# Shaping a nanobody against a CdiI immunity protein

This site poses a mixed chemical problem: oily side chains lie among aspartates and glutamates, so a binder must cover nonpolar surface while accommodating charges that are costly to pull out of water. The target is a CdiI immunity protein domain-containing protein from Actinomycetes.

Target sequence: MTAMDPLVPALAGLVVDAVWFFESCDDDEVDPDSAVKMMEGVGGELLRLPLDQRDRLLQVLTDLAEAEQDPGRREFLDSFPFAFGLVEEQED

Starting nanobody: QLQLVESGGGLVQAGGSLRLSCTASGSLKRMGWFRQGPGKEREFVAVISSSGSYTYYVDSVKGRFTISRDNAKNTLYLQMNSLKSEDTAVYYCAASKFKYAPLNYWGKGTRVTVSS

The predicted pose of the binder on its target:
């Protein structure tokens, strides 16, 4: 129960890579309507996760952000939980 | 803390015009407008890409409403012409820090009332 299945961080990493790819594209490299629909689908599936599985994902995202060398991608990783509704915005 | 503040709402006669503004306290990528009429669910009105090169509107406002932005001022606009009573709603500014992620920053709204 306490040990994380290594498939979890591997698959989460792939999802993050795919989302980052779309976020990094210019408007003429990807159809904006299609990109938005894809991202809404990703968000919808992530919001269906039970809370314990969301916690596992949040830990993976934290680990990825801490290891990330590119400032733009690190900011993306730091903001990902809020952007997809996995957490609420922190006050003060 | 990033904030969105709407302004420009008010009372207007049918057939009239209003211009809504939304000022962000920081830089944002994708932005849009939603509205919630009396007794209705919040509905999409229009969205604009980070650069302003792509816009999309709900059918009921096409040709009457124009979304635009001034990135130097971190400000989003909605020009509303030929207003109808069914446009009566609270209008919300929404935004994302990302080009394609869901709009997850929201303003408190500005009320628009169209009287016949």
């Amino acid at each position: 129960m306490t040990a994380m299945d290594p498939l979890v961080p591997a698959l989460a990493g792939l999802v993050v890579d795919a989302v980052w790819f779309f976020e990094s594209c210019d408007d003429d490299e990807v159809d904006p309507d299609s990109a938005v629909k894809m991202m809404e689908g990703v968000g919808g599936e992530l919001l269906r996760l039970p809370l314990d599985q969301r916690d596992r994902l949040l830990q993976v995202l934290t680990d990825l952000a801490e290891a990330e060398q590119d400032p733009g991608r690190r900011e993306f990783l730091d903001s990902f939980p809020f952007a997809f509704g996995l957490v609420e915005e922190q006050e003060d | 803390q990033l904030q969105l503040v709407e302004s420009g709402g008010g009372l207007v006669q049918a057939g009239g015009s209003l211009r809504l503004s939304c000022t962000a306290s920081g830089s944002l990528k994708r932005m849009g407008w939603f509205r919630q009429g009396p007794g209705k669910e919040r509905e999409f009105v229009a969205v604009i890409s980070s650069s302003g090169s792509y816009t999309y509107y709900v059918d009921s406002v096409k040709g009457r409403f124009t979304i635009s932005r001034d990135n130097a001022k971190n400000t989003l606009y909605l020009q509303m012409n030929s207003l109808k009573s069914e446009d009566t709603a609270v209008y919300y500014c929404a935004a994302s820090k990302f080009k394609y992620a869901p709009l997850n920053y929201w303003g408190k709204g500005t009320r628009v009332t169209v009287s016949s």

All structures and binding effects here are computed, not measured. Numbering runs sequentially along each chain, without an antibody scheme. Each trial changes the binder and is compared with the parent sequence, the best design up to that point.

1. Would Ser53Thr bind any differently from the parent sequence? No, the prediction is essentially the same. Serine hydrogen-bonds to target Asp27, whereas threonine, with its extra methyl group, only grazes it. That bond appears to matter little, and serine stays.

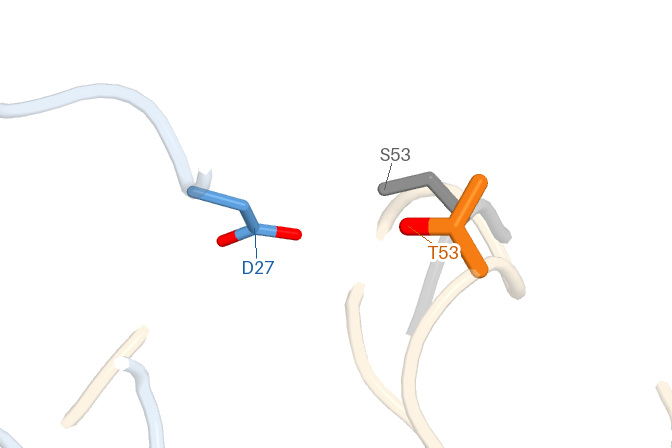
Ser53Thr beside target Asp27, with the old side chain gray, the new one orange and the target blue. Each close-up shows one of several predicted models, with close polar atoms joined by dashes; the description keeps to bonds found in a majority of the models.

2. Does Ser49His bind more tightly or more loosely than the parent sequence? More tightly, by prediction, and it is carried forward. Serine brushes target Asp27, while histidine makes no lasting contact. The benefit may be indirect: although binder Ser53 loses its bond to Asp27, binder Lys99 gains a salt bridge to that residue and a hydrogen bond to the backbone of target Glu23.

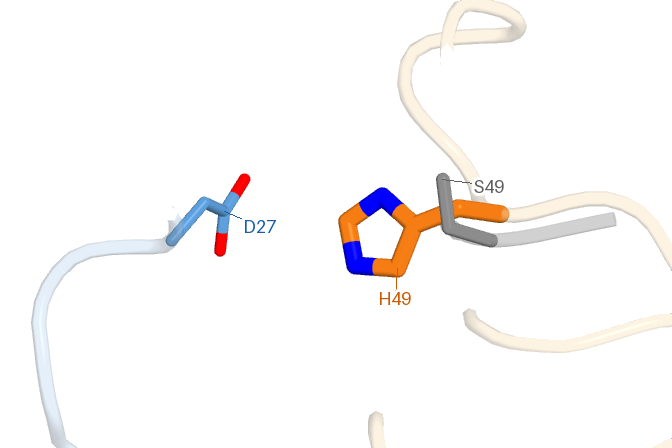
Ser49His with target Asp27.

3. Is Pro102Gly/Asn104Asp worse at binding than the parent sequence? Yes, it is predicted to be worse, and is dropped. Proline rests on target Phe84, and asparagine on Phe82 and Ala83. The variant cannot be placed reliably, so its contacts are unknown. Glycine might loosen the loop, or aspartate might be repelled by the acidic target.

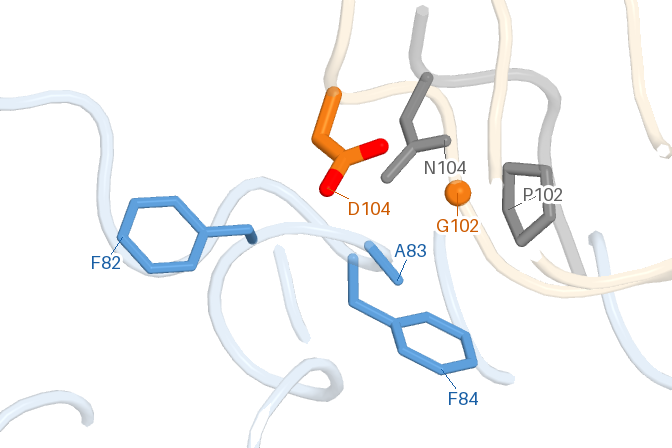
Pro102Gly/Asn104Asp with target Phe82, Ala83 and Phe84.

4. What is expected of Phe98Tyr? Binding is likely impaired, so phenylalanine stays. Its ring lies against target Glu23, Phe76 and Ser79. An added hydroxyl may be awkward to accommodate there, but the variant gives no dependable structure to check this against.

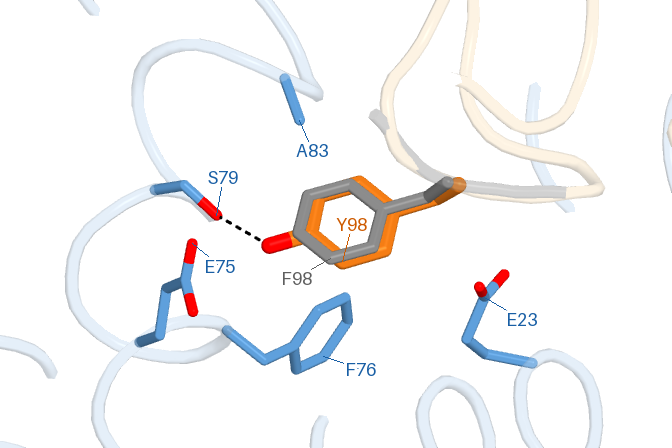
Phe98Tyr with target Glu23, Glu75, Phe76, Ser79 and Ala83.

5. Would Asn104Arg make any difference to binding? Yes, predicted binding is stronger, and arginine is adopted. It keeps asparagine's packing against target Phe82 and Ala83, and adds hydrogen bonds to the backbone of Phe82 and Val87 and a salt bridge with Glu88. A long stem ending in a positive hydrogen-bond donor seems to suit this meeting of nonpolar surface and acidic loop.

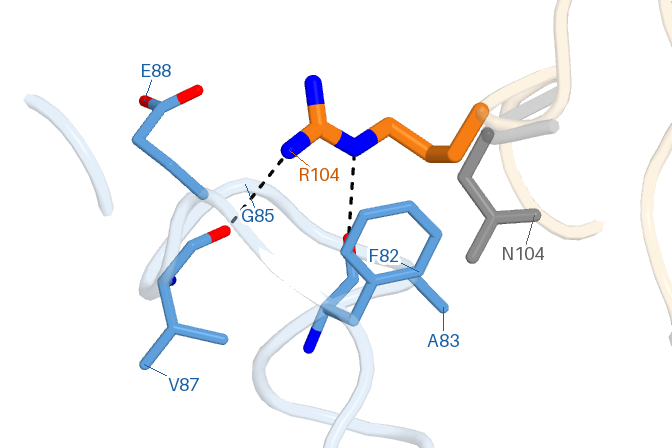
Asn104Arg with target Phe82, Ala83, Gly85, Val87 and Glu88.

6. Does Tyr100Ile tighten or loosen binding? Neither: it is predicted to bind about as well, and tyrosine stays. Isoleucine retains contact with target Phe22 and Ala35 but trades Val30, Pro32 and Val36 for Val19, Glu23, Met39, Phe76 and Phe84. Both residues hydrogen-bond to Glu23 through their own backbone. One largely hydrophobic set of contacts may substitute for another, though new bonds from binder His49 and Tyr56 to target Asp33 could also compensate.

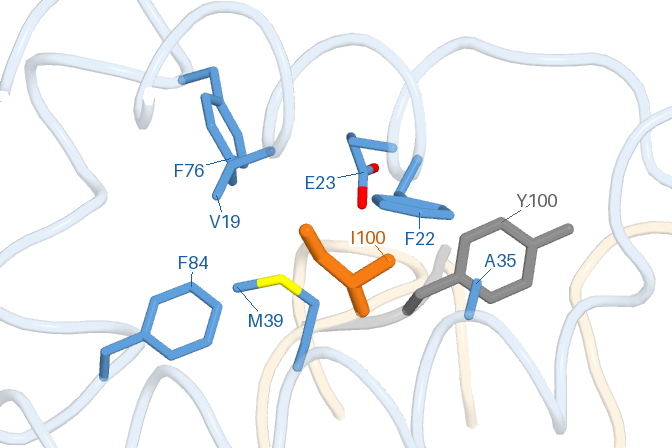
Tyr100Ile with target Val19, Phe22, Glu23, Ala35, Met39, Phe76 and Phe84.

7. Is Tyr54His a poorer binder than the parent sequence? No, it is modelled as equivalent, and is not taken up. Both rings sit against target Pro32, suggesting that the smaller one offers enough flat surface.

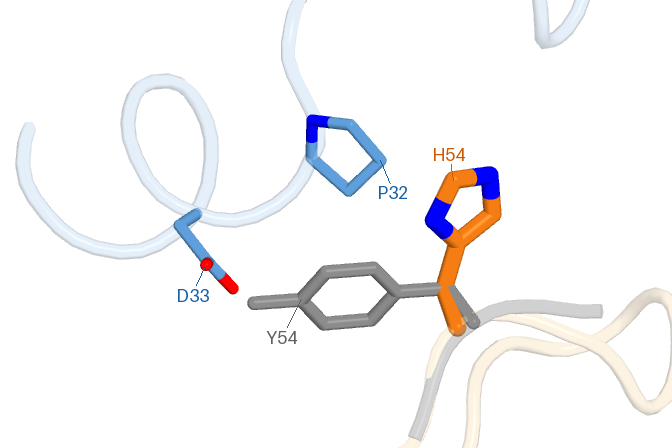
Tyr54His with target Pro32 and Asp33.

8. How should Tyr56Asn/Ala101Leu fare? Binding is expected to improve, and both changes are kept. Alanine touches only target Phe84, while leucine also reaches Met39 and Ala83. At binder position 56, tyrosine has no stable partner and asparagine just skims target Asp33. Fuller hydrophobic packing by leucine is a plausible cause, but neither change is tested alone.

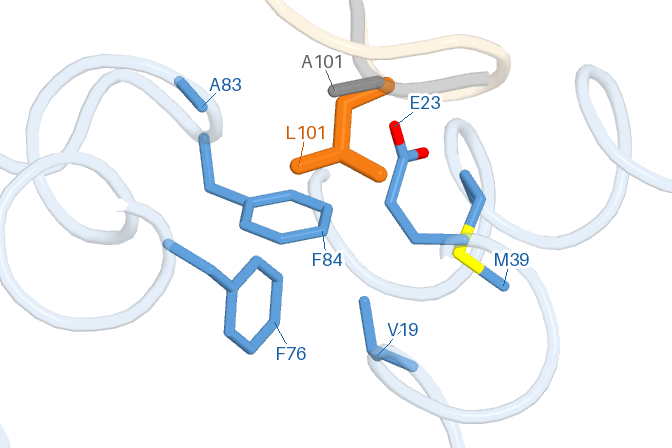
Ala101Leu among target residues including Met39, Ala83 and Phe84.

9. Would Arg104Tyr/Tyr105Asn bind any differently? Yes, far more weakly by prediction, and the pair is discarded. Tyrosine at 104 still covers target Phe82 and Ala83 and bonds to Ser79, but lacks arginine's backbone bonds and Glu88 salt bridge. Asparagine at 105 gives up packing against target Phe82 and Gln90 for a faint touch on Glu89. Binder Leu101 also leaves target Met39. Either change, or both, could be responsible.

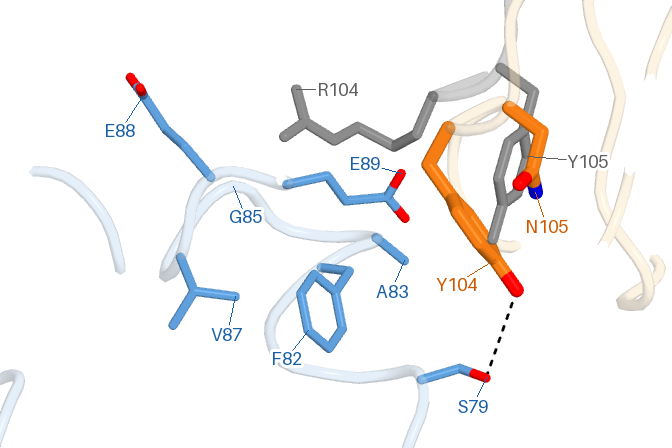
Arg104Tyr/Tyr105Asn with target residues including Ser79, Phe82, Glu88 and Glu89.

10. Does Arg30Met hold the target more tightly or more loosely? More loosely, the prediction says, so arginine stays. Arginine leans on target Val36, whereas methionine finds no steady contact, and binder His49 loses the contact it has by now with target Pro32. A nonpolar neighbour does not guarantee that a nonpolar replacement will fit, and losing positive charge may also hurt on this acidic surface.

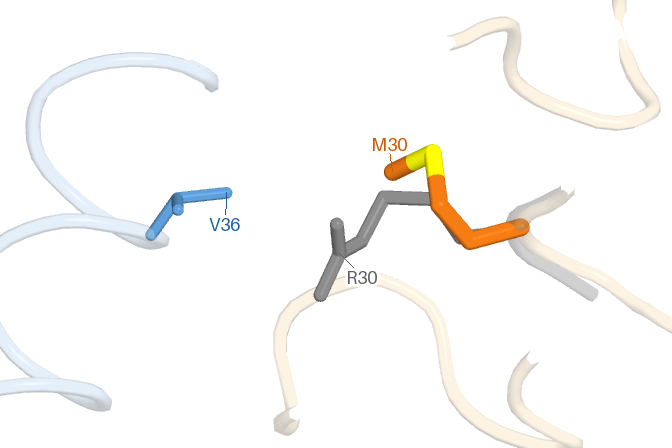
Arg30Met with target Val36.

11. Is Tyr105Phe worse than the parent sequence? No, computed binding is equivalent, and tyrosine is retained. Phenylalanine keeps the contact with target Phe82 and loses that with Gln90, so the hydroxyl looks dispensable.

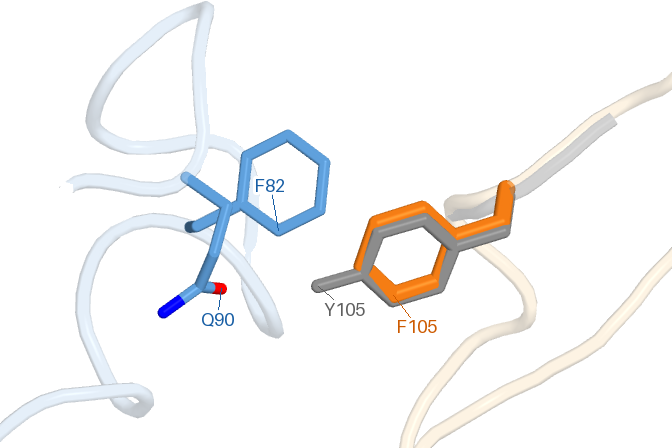
Tyr105Phe with target Phe82 and Gln90.

12. What is the outlook for Pro102Asn/Arg104Val? Binding is expected to be greatly impaired, and neither change is kept. Asparagine exchanges proline's contact with target Phe84 for packing against Ala83 and a bond to its backbone. Valine still touches target Phe82 and Ala83 but cannot make arginine's polar bonds. Binder Lys29, Arg30 and Lys99 each lose a contact too, suggesting that the pair shifts the whole interface.

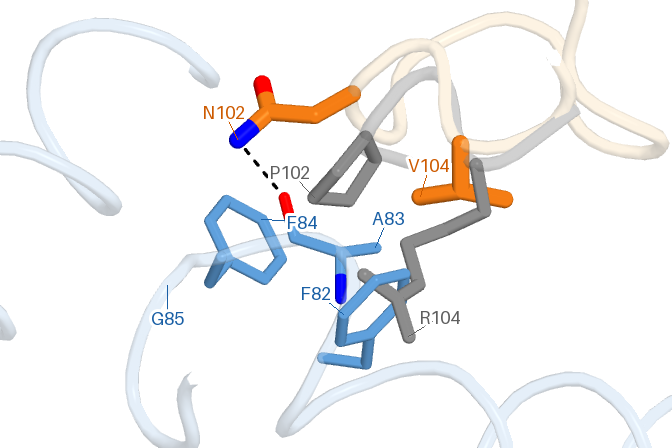
Pro102Asn/Arg104Val with target Phe82 through Gly85, the old binder laid onto the new pose.

13. Would Tyr54Trp alter binding? No, essentially no difference is predicted, and tyrosine stays. Tryptophan keeps the contact with target Pro32 and replaces the hydrogen bond to Asp33 with packing. As with histidine, a ring against proline appears sufficient.

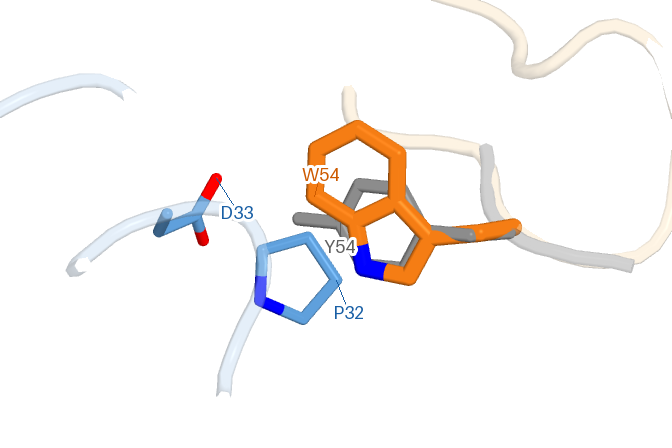
Tyr54Trp with target Pro32 and Asp33.

14. Is binding tighter or looser with Arg104Trp? It is predicted to be looser, and the change is rejected. Tryptophan settles on nothing, forfeiting arginine's contacts with target Phe82, Ala83, Val87 and Glu88, while contacts elsewhere rearrange. This single change suggests that bulk cannot replace arginine's flexibility, charge and hydrogen bonding.

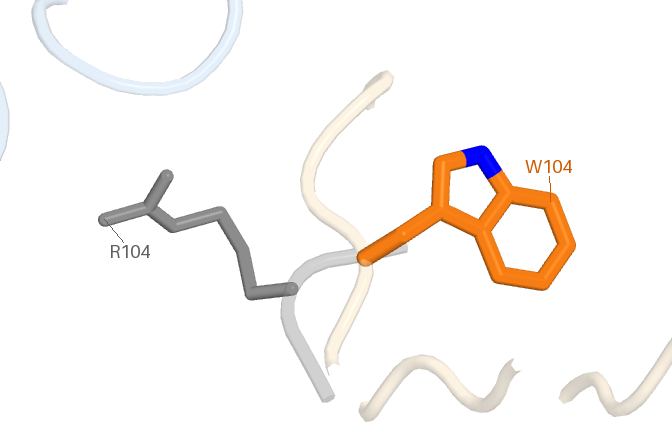
Arg104Trp, with the old binder laid onto the new pose and no target residue drawn.

15. Is Lys97Arg worse at binding? No, it is computed to be equivalent, and lysine remains. Lysine only brushes target Glu23, Ser79 and Gln90, and arginine has no persistent contact. The salt bridge from binder Lys29 to target Glu23 disappears without evident cost, so it may not be essential.

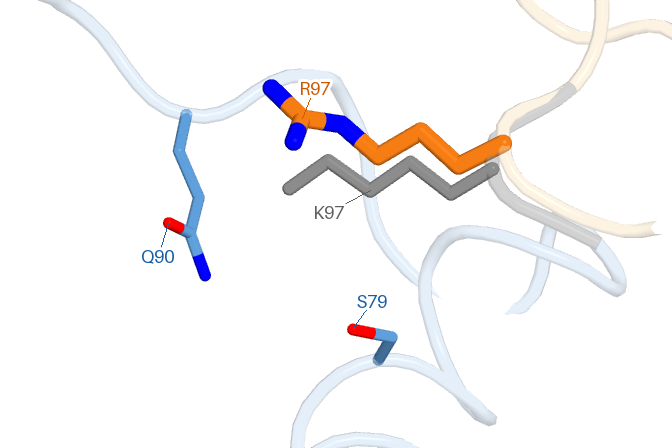
Lys97Arg with target Ser79 and Gln90.

16. What should we expect from His49Asn? Predicted binding improves, and asparagine joins the parent sequence. Histidine lies against target Pro32, whereas asparagine merely grazes Asp27. These contacts do not explain the gain.

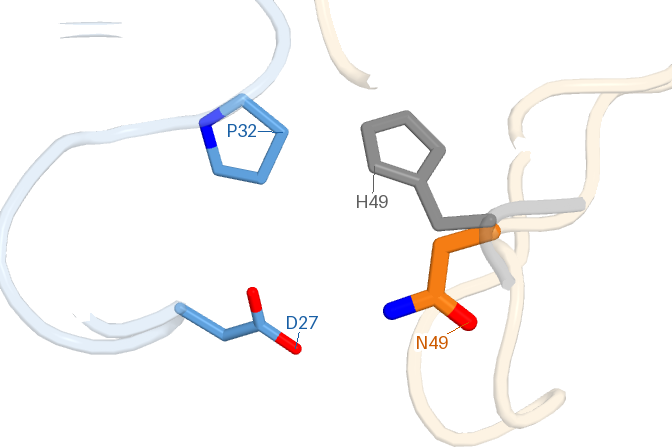
His49Asn with target Asp27 and Pro32.

17. Would Phe98Asn bind differently from the parent sequence? No, modelled binding is about the same, and phenylalanine stays. Asparagine keeps contact with target Glu23 but loses Phe76, Ser79 and Ala83. Meanwhile binder Arg104 regains a salt bridge to target Glu88 and loses its bond to Val87. The ring may contribute less than its packing suggests, and polarity alone cannot explain the earlier tyrosine result.

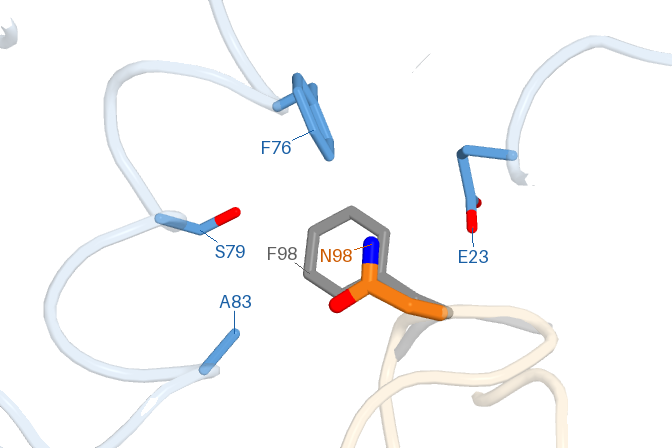
Phe98Asn with target Glu23, Phe76, Ser79 and Ala83.

18. Does Tyr54Glu/Phe98Tyr bind more tightly or more loosely? More loosely, by prediction, and the pair is dropped. Glutamate gives up contacts with target Pro32 and Asp33 and brings negative charge near Asp27, which loses its salt bridge to binder Lys99. Tyrosine at 98 preserves the ring's packing and adds a bond to target Ser79. Repulsion is a plausible cause, but Phe98Tyr was also unfavorable alone.

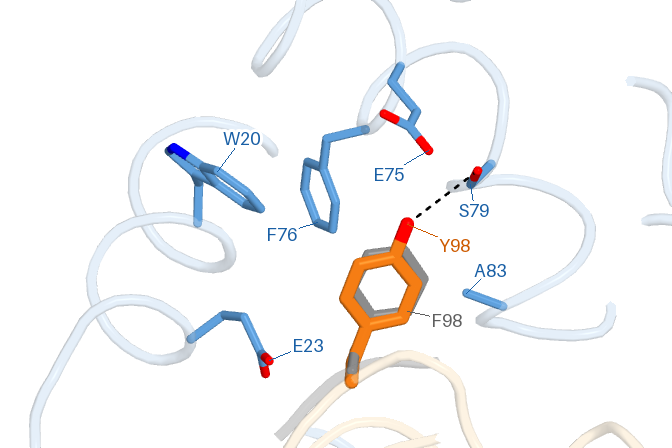
Phe98Tyr with target Trp20, Glu23, Glu75, Phe76, Ser79 and Ala83.

19. Is Tyr54Thr a poorer binder than the parent sequence? Yes, it is predicted to be poorer, and tyrosine stays. Threonine maintains neither the packing against target Pro32 nor the bond to Asp33. Since histidine and tryptophan are tolerated, the missing ring is the likelier cause.

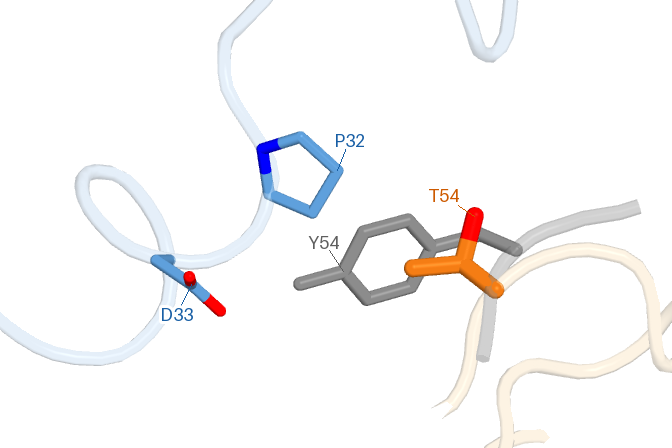
Tyr54Thr with target Pro32 and Asp33.

The best design comes from trial 16 and carries Ser49Asn/Tyr56Asn/Ala101Leu/Asn104Arg. It is predicted to bind far better than the starting nanobody, with moderate confidence in the modelled interface.

Final sequence: QLQLVESGGGLVQAGGSLRLSCTASGSLKRMGWFRQGPGKEREFVAVINSSGSYTNYVDSVKGRFTISRDNAKNTLYLQMNSLKSEDTAVYYCAASKFKYLPLRYWGKGTRVTVSS

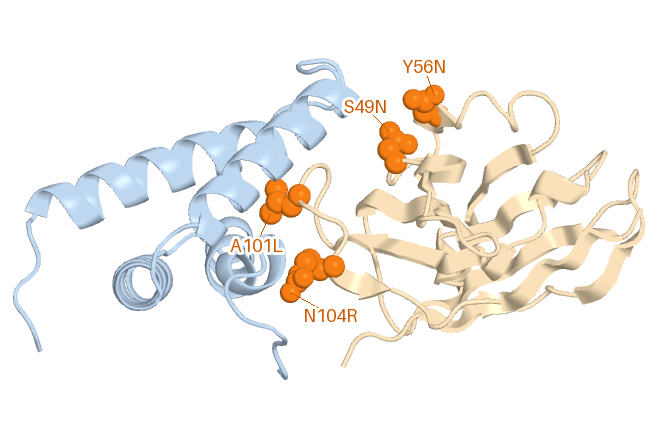
The final complex, with the target pale blue, the binder pale orange and side chains that differ from the start as orange spheres.

For this target, the predictions favor hydrophobic packing bordered by positive and neutral polar side chains. Binder Tyr100 covers target Phe22, Val30, Pro32, Ala35 and Val36, although isoleucine does comparably through partly different contacts. Binder Leu101 and Pro102 meet the patch around target Phe84, though neither is tested alone. Position 54 prefers a ring against target Pro32, and either tyrosine or phenylalanine serves at 105 against target Phe82. Position 98 accepts phenylalanine or asparagine.

Among polar residues, the predictions favor arginine at 104, bonding to the backbone of target Phe82 and Val87; its Glu88 salt bridge comes and goes and is absent from the final model. Binder Arg30 is worth keeping, and Lys99, never varied, engages target Glu23, Cys25 and Asp27. Asparagine is preferred at 49 for unclear reasons, and at 56 it bonds to target Asp33 in the final model.

The changes to avoid, on these predictions, are tryptophan at 104, methionine at 30, threonine at 54 and tyrosine at 98. Adding acidic residues, replacing Pro102, removing the ring at 105, or putting tyrosine or valine at 104 also looks unfavorable, though that evidence comes only from paired changes.